Researcher: The target is an EthD domain-containing protein from leotiomyceta: MGFNATVLYPNEPDTTFDMKYYLSNHMPLVEERFKKYGLKSWEVIQFYDTAAGGSSAQQQKQSGEEKPPFVTGCTLVWDSPDQLGAAMSSEDAKPVLDDIKNFCNKGPVFLGGQVVGKSST

The starting minibinder is: SPYGSREAMIRALKEILRRAEPHNEIFLFLIEQNESKEILRKFARFILKNFPVSPEDRRILEEIANS

This is the structural model for those sequences.
Amino acid sequence: MGFNATVLYPNEPDTTFDMKYYLSNHMPLVEERFKKYGLKSWEVIQFYDTAAGGSSAQQQKQSGEEKPPFVTGCTLVWDSPDQLGAAMSSEDAKPVLDDIKNFCNKGPVFLGGQVVGKSST
Amino acid sequence: SPYGSREAMIRALKEILRRAEPHNEIFLFLIEQNESKEILRKFARFILKNFPVSPEDRRILEEIANS
């Protein structure tokens, strides 16, 4: 089946995130460094502010209480966690990790999982 | 060596990594999920090269890397 690694950048009051740098510099660096270990593809999501007011979370958009817990997410598609393990234990990992400070002042939260279903074509 | 088993290596690497690197979640996951002692030895060498560790933790990492 497959293995996905998702990184999520926290949305805290002082979070800054440079999406232009991320897409133009960081993700090309990730692809350059990790493709030889089996990185198949990636997808980046910029999360919307959720609006909500009154008695429901959907109605509190103007209060700031409905901000998403993360500003940005990226899913990296692999065949197995061993491939990401080889990438992250290599000398190619350090430049990728060192680049984070150039686009975000928060470290990402990491989620890894086996792909257990996807739509058929 | 007290680090001859995969489980002993994992336990030691995770403990050291929690002290050495604040963004350790991906490494903790990968150390736990790998089936190979050789990958665990590579992680020991990676930590030695890339993160500040105490003299005692350095000694442990070197023992794992050379196990």
């Amino acid at each position: 089946m497959g293995f996905n690694a998702t990184v999520l950048y926290p949305n805290e009051p002082d979070t800054t995130f440079d999406m232009k740098y991320y897409l133009s510099n960081h993700m090309p660096l990730v692809e350059e460094r990790f493709k030889k270990y089996g990185l198949k593809s990636w997808e980046v999501i910029q999360f919307y502010d959720t609006a909500a007011g009154g008695s429901s979370a959907q109605q509190q958009k103007q209060s700031g209480e409905e901000k998403p817990p993360f500003v940005t997410g990226c899913t990296l598609v692999w065949d197995s966690p061993d491939q990401l393990g080889a990438a992250m234990s290599s000398e190619d990992a350090k430049p990728v990790l060192d680049d984070i400070k150039n686009f975000c002042n928060k470290g990402p939260v990491f989620l890894g999982g086996q792909v257990v279903g996807k739509s058929s074509t | 060596s007290p680090y001859g088993s995969r489980e002993a290596m994992i336990r030691a690497l995770k403990e050291i990594l929690r002290r050495a690197e604040p963004h350790n979640e991906i490494f903790l996951f990968l150390i736990e999920q790998n089936e190979s002692k050789e990958i665990l030895r590579k992680f020991a060498r990676f930590i030695l090269k890339n993160f500040p560790v105490s003299p005692e933790d350095r000694r442990i990492l070197e023992e794992i890397a050379n196990s």

Modeller: All structures, and the effect of every swap, are inferred from computation rather than measured.

Researcher: What does the first step, L30H, do?

Modeller: It underperforms the starting design by a wide margin in silico. Leu30, on the binder's second helix, rests against the target's Leu84, Gly85 and Met88, while the histidine variant cannot be placed reliably. A polar ring probably suits this greasy patch poorly. The starting design remains the parent.

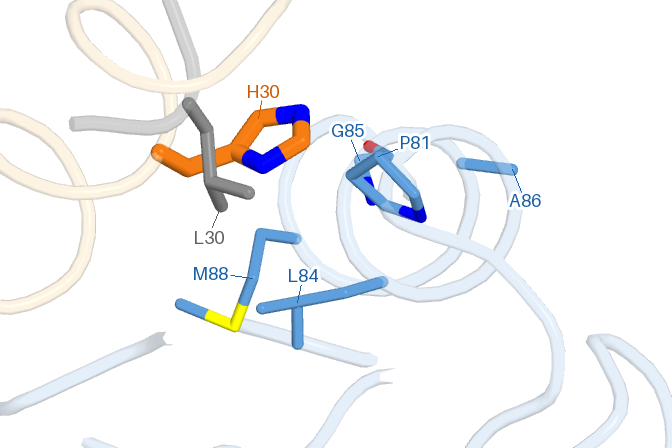
L30H, with the old side chain gray, the new one orange, and target residues including Leu84, Gly85 and Met88 blue. Here and below, any dashes link polar atoms that lie close in one sampled model; the text follows the consensus of the predictions, so the two can differ.

Researcher: What about F43D with F46R?

Modeller: The pair underperforms in silico and is dropped. On the binder's third helix, Phe43 covers target Gly85, Met88 and Ser89, and Phe46 meets target Ser89 and Ala93. With charges replacing both rings, the binding mode becomes uncertain, perhaps because less nonpolar surface is buried.

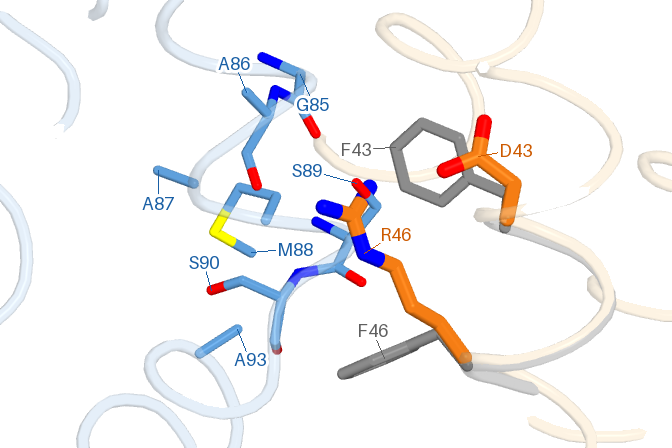
F43D and F46R, overlaid on the parent's pose near target Met88, Ser89 and Ala93.

Researcher: And I26L?

Modeller: It underperforms in silico, so the parent stays. Ile26, on the binder's second helix, lies against target Met88 and Phe110, and leucine yields no dependable arrangement. Both side chains are hydrophobic and equal in size, which suggests that the branching matters.

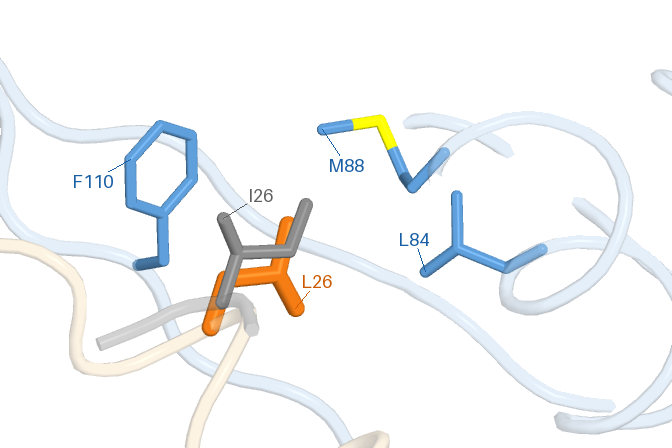
I26L beside target Leu84, Met88 and Phe110.

Researcher: How does E25V fare?

Modeller: In silico it underperforms badly and is discarded. Glu25, on the binder's second helix, only grazes target Pro108 and Phe110, yet valine leaves the complex poorly defined. Such light contacts do not explain the loss.

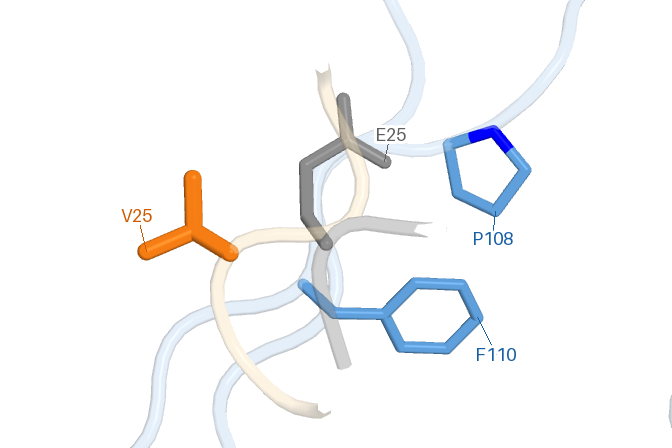
E25V near target Pro108 and Phe110.

Researcher: What comes of H23Q?

Modeller: This swap outperforms the parent in silico and is carried forward. His23, in a binder loop, leans on target Gly107, whereas glutamine just brushes Gly107 and Pro108. A flexible amide may be easier to accommodate, though the contacts give no clear reason.

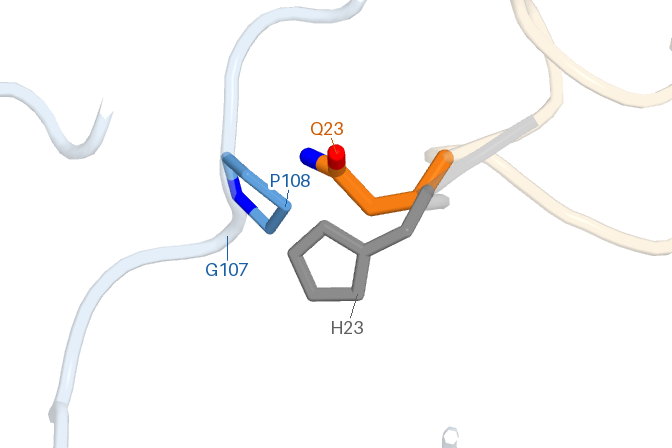
H23Q next to target Gly107 and Pro108.

Researcher: And E35H together with I39S?

Modeller: They underperform the new parent heavily in silico, and neither is kept. The binder's loop residue Glu35 skims target Asp82, and its third-helix Ile39 sits on target Ala86. The variant has no trustworthy placement. Losing isoleucine's nonpolar contact is a plausible cause, but the swaps cannot be separated.

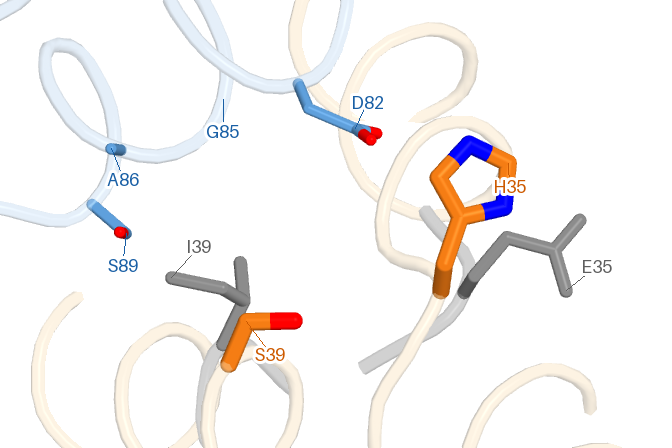
E35H and I39S, laid onto the parent's pose near target Asp82 and Ala86.

Researcher: What happens with F27I and F29E?

Modeller: The design underperforms sharply in silico and is set aside. On the binder's second helix, Phe27 contacts target Met88, and Phe29 meets target Phe3 and Phe110. No convincing complex emerges after the swaps. A carboxylate would probably be costly among those aromatic rings, and the smaller isoleucine may contribute.

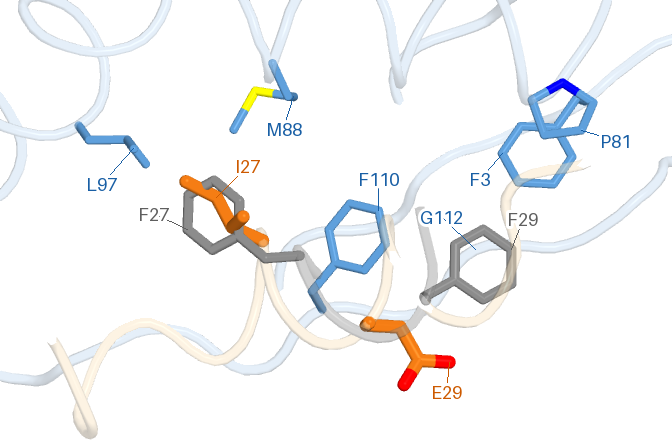
F27I and F29E among target Phe3, Met88, Leu97 and Phe110.

Researcher: How about L30S?

Modeller: Serine greatly underperforms in silico, so leucine stays. The fit against target Leu84, Gly85 and Met88 gives way to an uncertain pose. Small and large polar replacements both lose, suggesting that this patch needs a nonpolar partner.

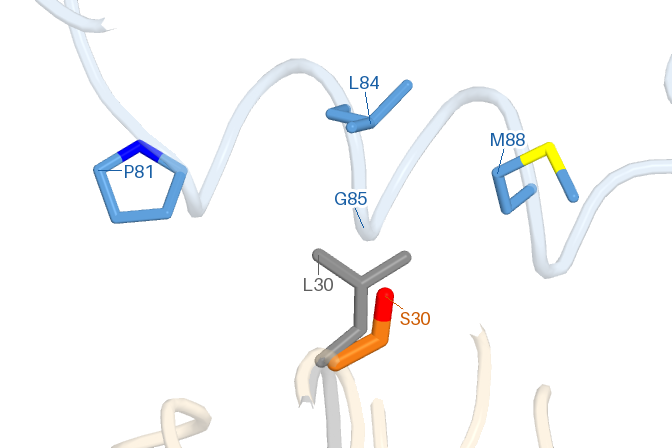
L30S, superimposed on the parent's pose by target Leu84, Gly85 and Met88.

Researcher: What does pairing I26L with F29H do?

Modeller: It underperforms by a long way in silico, and the parent stands. Binder Ile26 and Phe29 share target Phe110, while reaching Met88 and Phe3 respectively. The variant's position is unresolved. Histidine may be too polar for this cluster, although I26L already carries a cost alone.

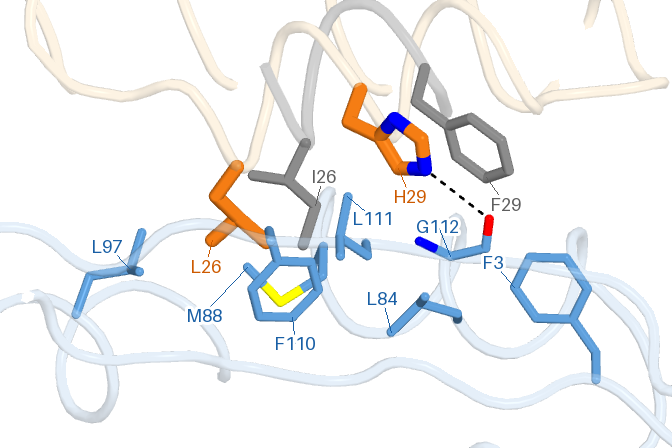
I26L and F29H with target Phe3, Met88 and Phe110.

Researcher: And F29M plus N50Y?

Modeller: In silico, that combination underperforms severely and is dropped. Binder Phe29 lies against target Phe3 and Phe110, while Asn50, on the binder's third helix, hardly reaches target Lys94. The new contacts cannot be read reliably. Methionine may lack the flat face these rings favor, but the tyrosine could also be responsible.

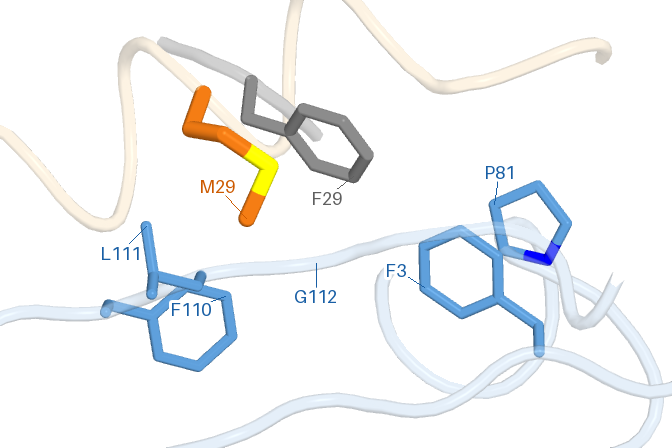
F29M near target Phe3, Phe110 and Gly112.

Researcher: What is the result of N34R?

Modeller: It underperforms markedly in silico and is not kept. Asn34, in a binder loop, makes only glancing contact with target Asp82. Arginine might be expected to pair with that acid, yet no clear docking results. The long side chain may be hard to fit here.

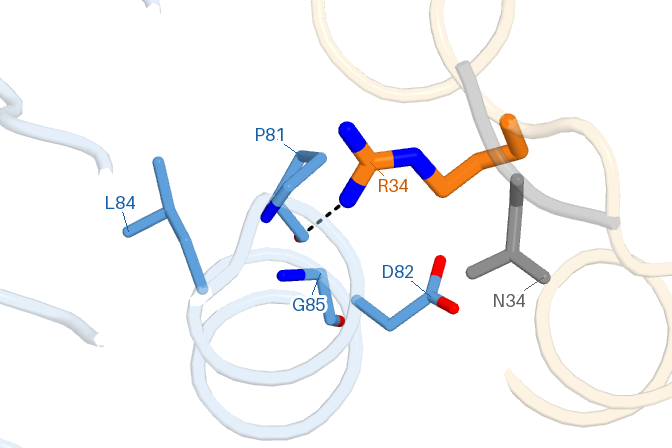
N34R beside target Pro81, Asp82, Leu84 and Gly85.

Researcher: What about I26L with F29V?

Modeller: This step underperforms strongly in silico, leaving the parent unchanged. The original pair covers target Phe3, Met88 and Phe110, and the replacements give no credible pose. Valine is probably too short to span the target's rings, though its share of the loss is not isolated.

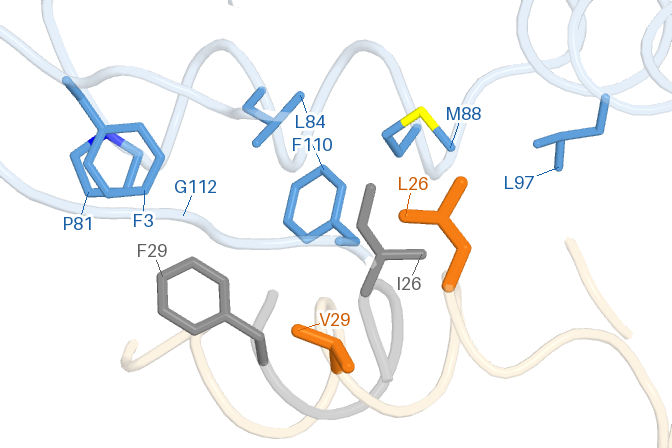
I26L and F29V facing target Phe3, Met88 and Phe110.

Researcher: And I26S with L30Y?

Modeller: Together they underperform by a large margin in silico and are discarded. Binder Ile26 and Leu30 both press on target Met88, and without them the placement is doubtful. Serine removes nonpolar bulk while tyrosine adds a large ring and a hydroxyl, so either could spoil the fit.

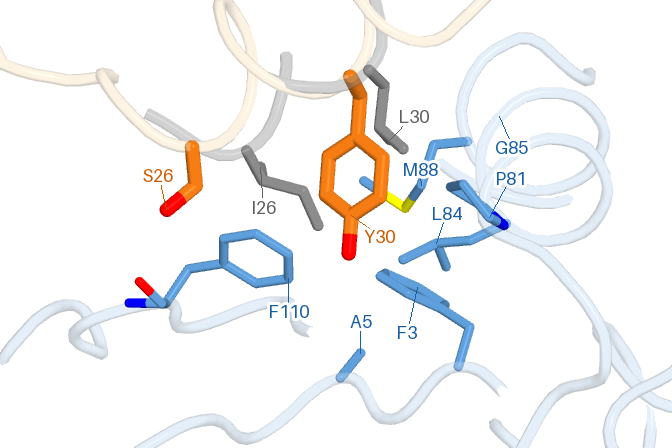
I26S and L30Y, overlaid on the parent's pose near target Leu84, Met88 and Phe110.

Researcher: How do L30E and I39Q do?

Modeller: They underperform steeply in silico, and neither is retained. Binder Leu30 covers target Leu84, Gly85 and Met88, and binder Ile39 covers target Ala86. The variant has no well-defined complex, possibly because burying either polar group would strip away water without offering a partner.

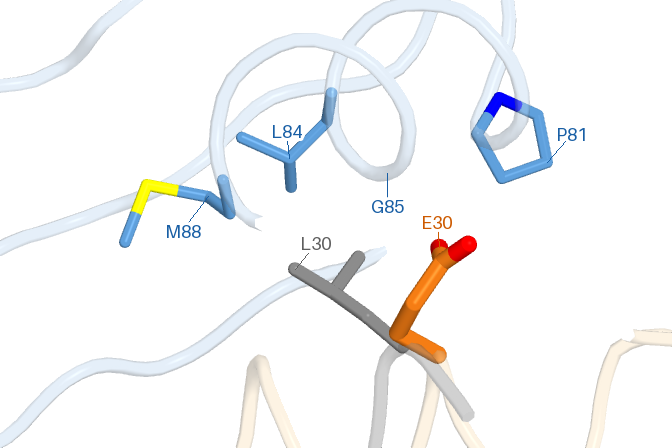
L30E by target Leu84, Gly85 and Met88.

Researcher: What is the result of N34A?

Modeller: It far outperforms the parent in silico and joins H23Q in the new parent. Like asparagine, alanine only brushes target Asp82, so the differences lie elsewhere. Binder Glu35 now rests on target Pro81 and makes a backbone hydrogen bond to Asp82, although this brings two negative charges close. Binder Phe43 loses contact with target Met88, and binder Phe46 with target Ala93. A small side chain may let the loop settle closer, which would also fit the arginine result.

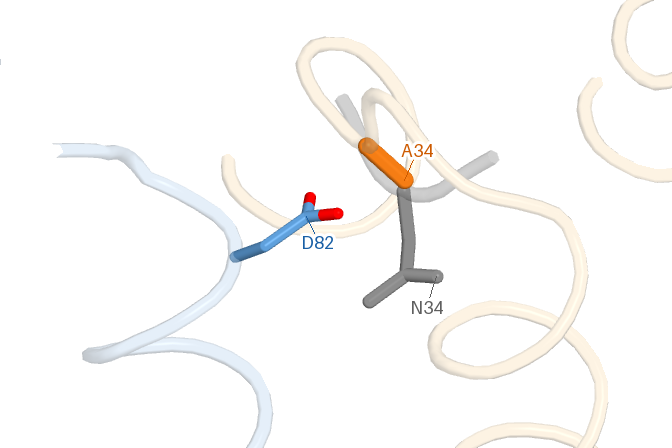
N34A next to target Asp82.

Researcher: And F27W with K42R?

Modeller: In silico the pair outperforms the parent, and both are carried forward. Binder Trp27 keeps phenylalanine's contact with target Met88, adds a hydrogen bond to its backbone and reaches target Leu97. On the binder's third helix, Lys42 only grazes target Ser89, whereas Arg42 hydrogen-bonds to it, lies against target Ala86 and bonds to that residue's backbone. Both indole and guanidinium combine a broad surface with hydrogen-bond donors, so either or both may account for the gain.

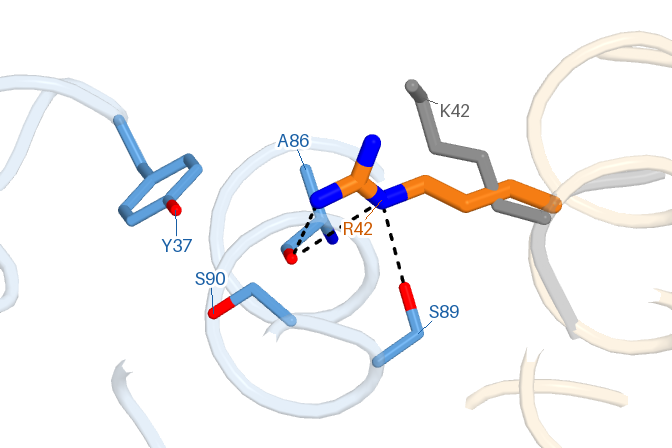
K42R among target Tyr37, Ala86, Ser89 and Ser90.

Researcher: What does R42W do?

Modeller: It underperforms badly in silico, so arginine stays. The parent's hydrogen bonds to target Ala86 and Ser89 give way to an unreliable pose. A rigid indole probably cannot match arginine's reach and multiple donors.

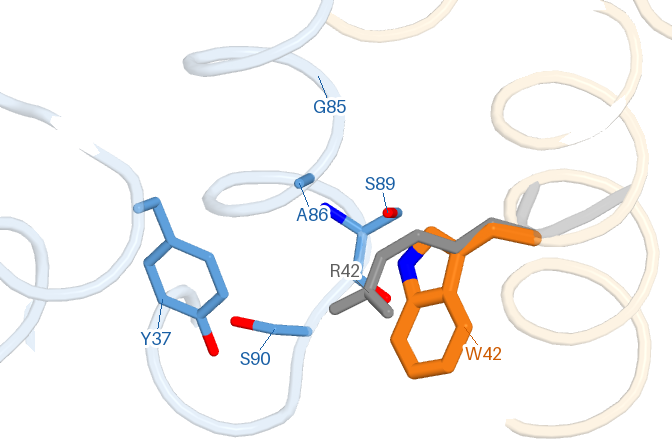
R42W, laid onto the parent's pose near target Ala86 and Ser89.

Researcher: How about I26L with F29Y?

Modeller: That design greatly underperforms in silico and is dropped. Binder Leu26 still meets target Met88 and Phe110. Binder Tyr29 keeps target Phe3 and Gly112 but loses Phe110. The hydroxyl may shift the ring within the aromatic cluster, though leucine may share the blame.

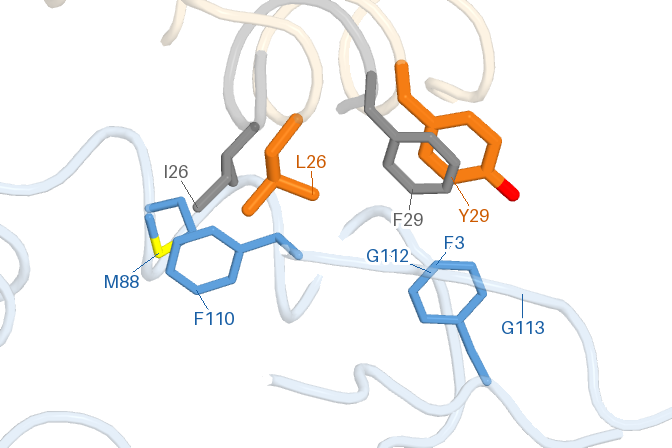
I26L and F29Y with target Phe3, Met88, Phe110 and Gly112.

Researcher: Which design is best overall?

Modeller: The one carrying H23Q, F27W, N34A and K42R, which far outperforms the start in silico and has a confidently predicted interface: SPYGSREAMIRALKEILRRAEPQNEIWLFLIEQAESKEILRRFARFILKNFPVSPEDRRILEEIANS

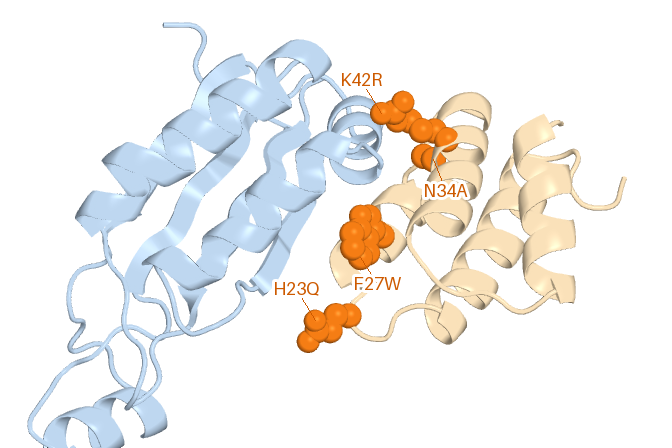
The final complex, with the target pale blue, the binder pale orange and the side chains that differ from the start as orange spheres.

Researcher: What does this target want from a binder?

Modeller: The predictions favor a closely fitted hydrophobic face on the binder's second helix: Ile26 against target Met88 and Phe110, Phe29 against target Phe3, Phe110 and Gly112, and Leu30 over target Leu84, Gly85 and Met88. Around it they favor the hydrogen-bond donors Trp27 and Arg42, introduced together, with glutamine at binder position 23. A small residue at 34 appears to suit the binder loop, whose Glu35 and Ser36 hydrogen-bond to target Asp82. The binder's Ile39, Phe43 and Phe46 line the same target helix, and its Lys49 forms a salt bridge with target Glu91.

They disfavor polar residues at binder position 30, leucine at 26, valine at 25, arginine at 34 and tryptophan at 42. Replacing binder Phe29, or making 39, 43 and 46 polar, also looks unfavorable, though that evidence comes only from paired swaps.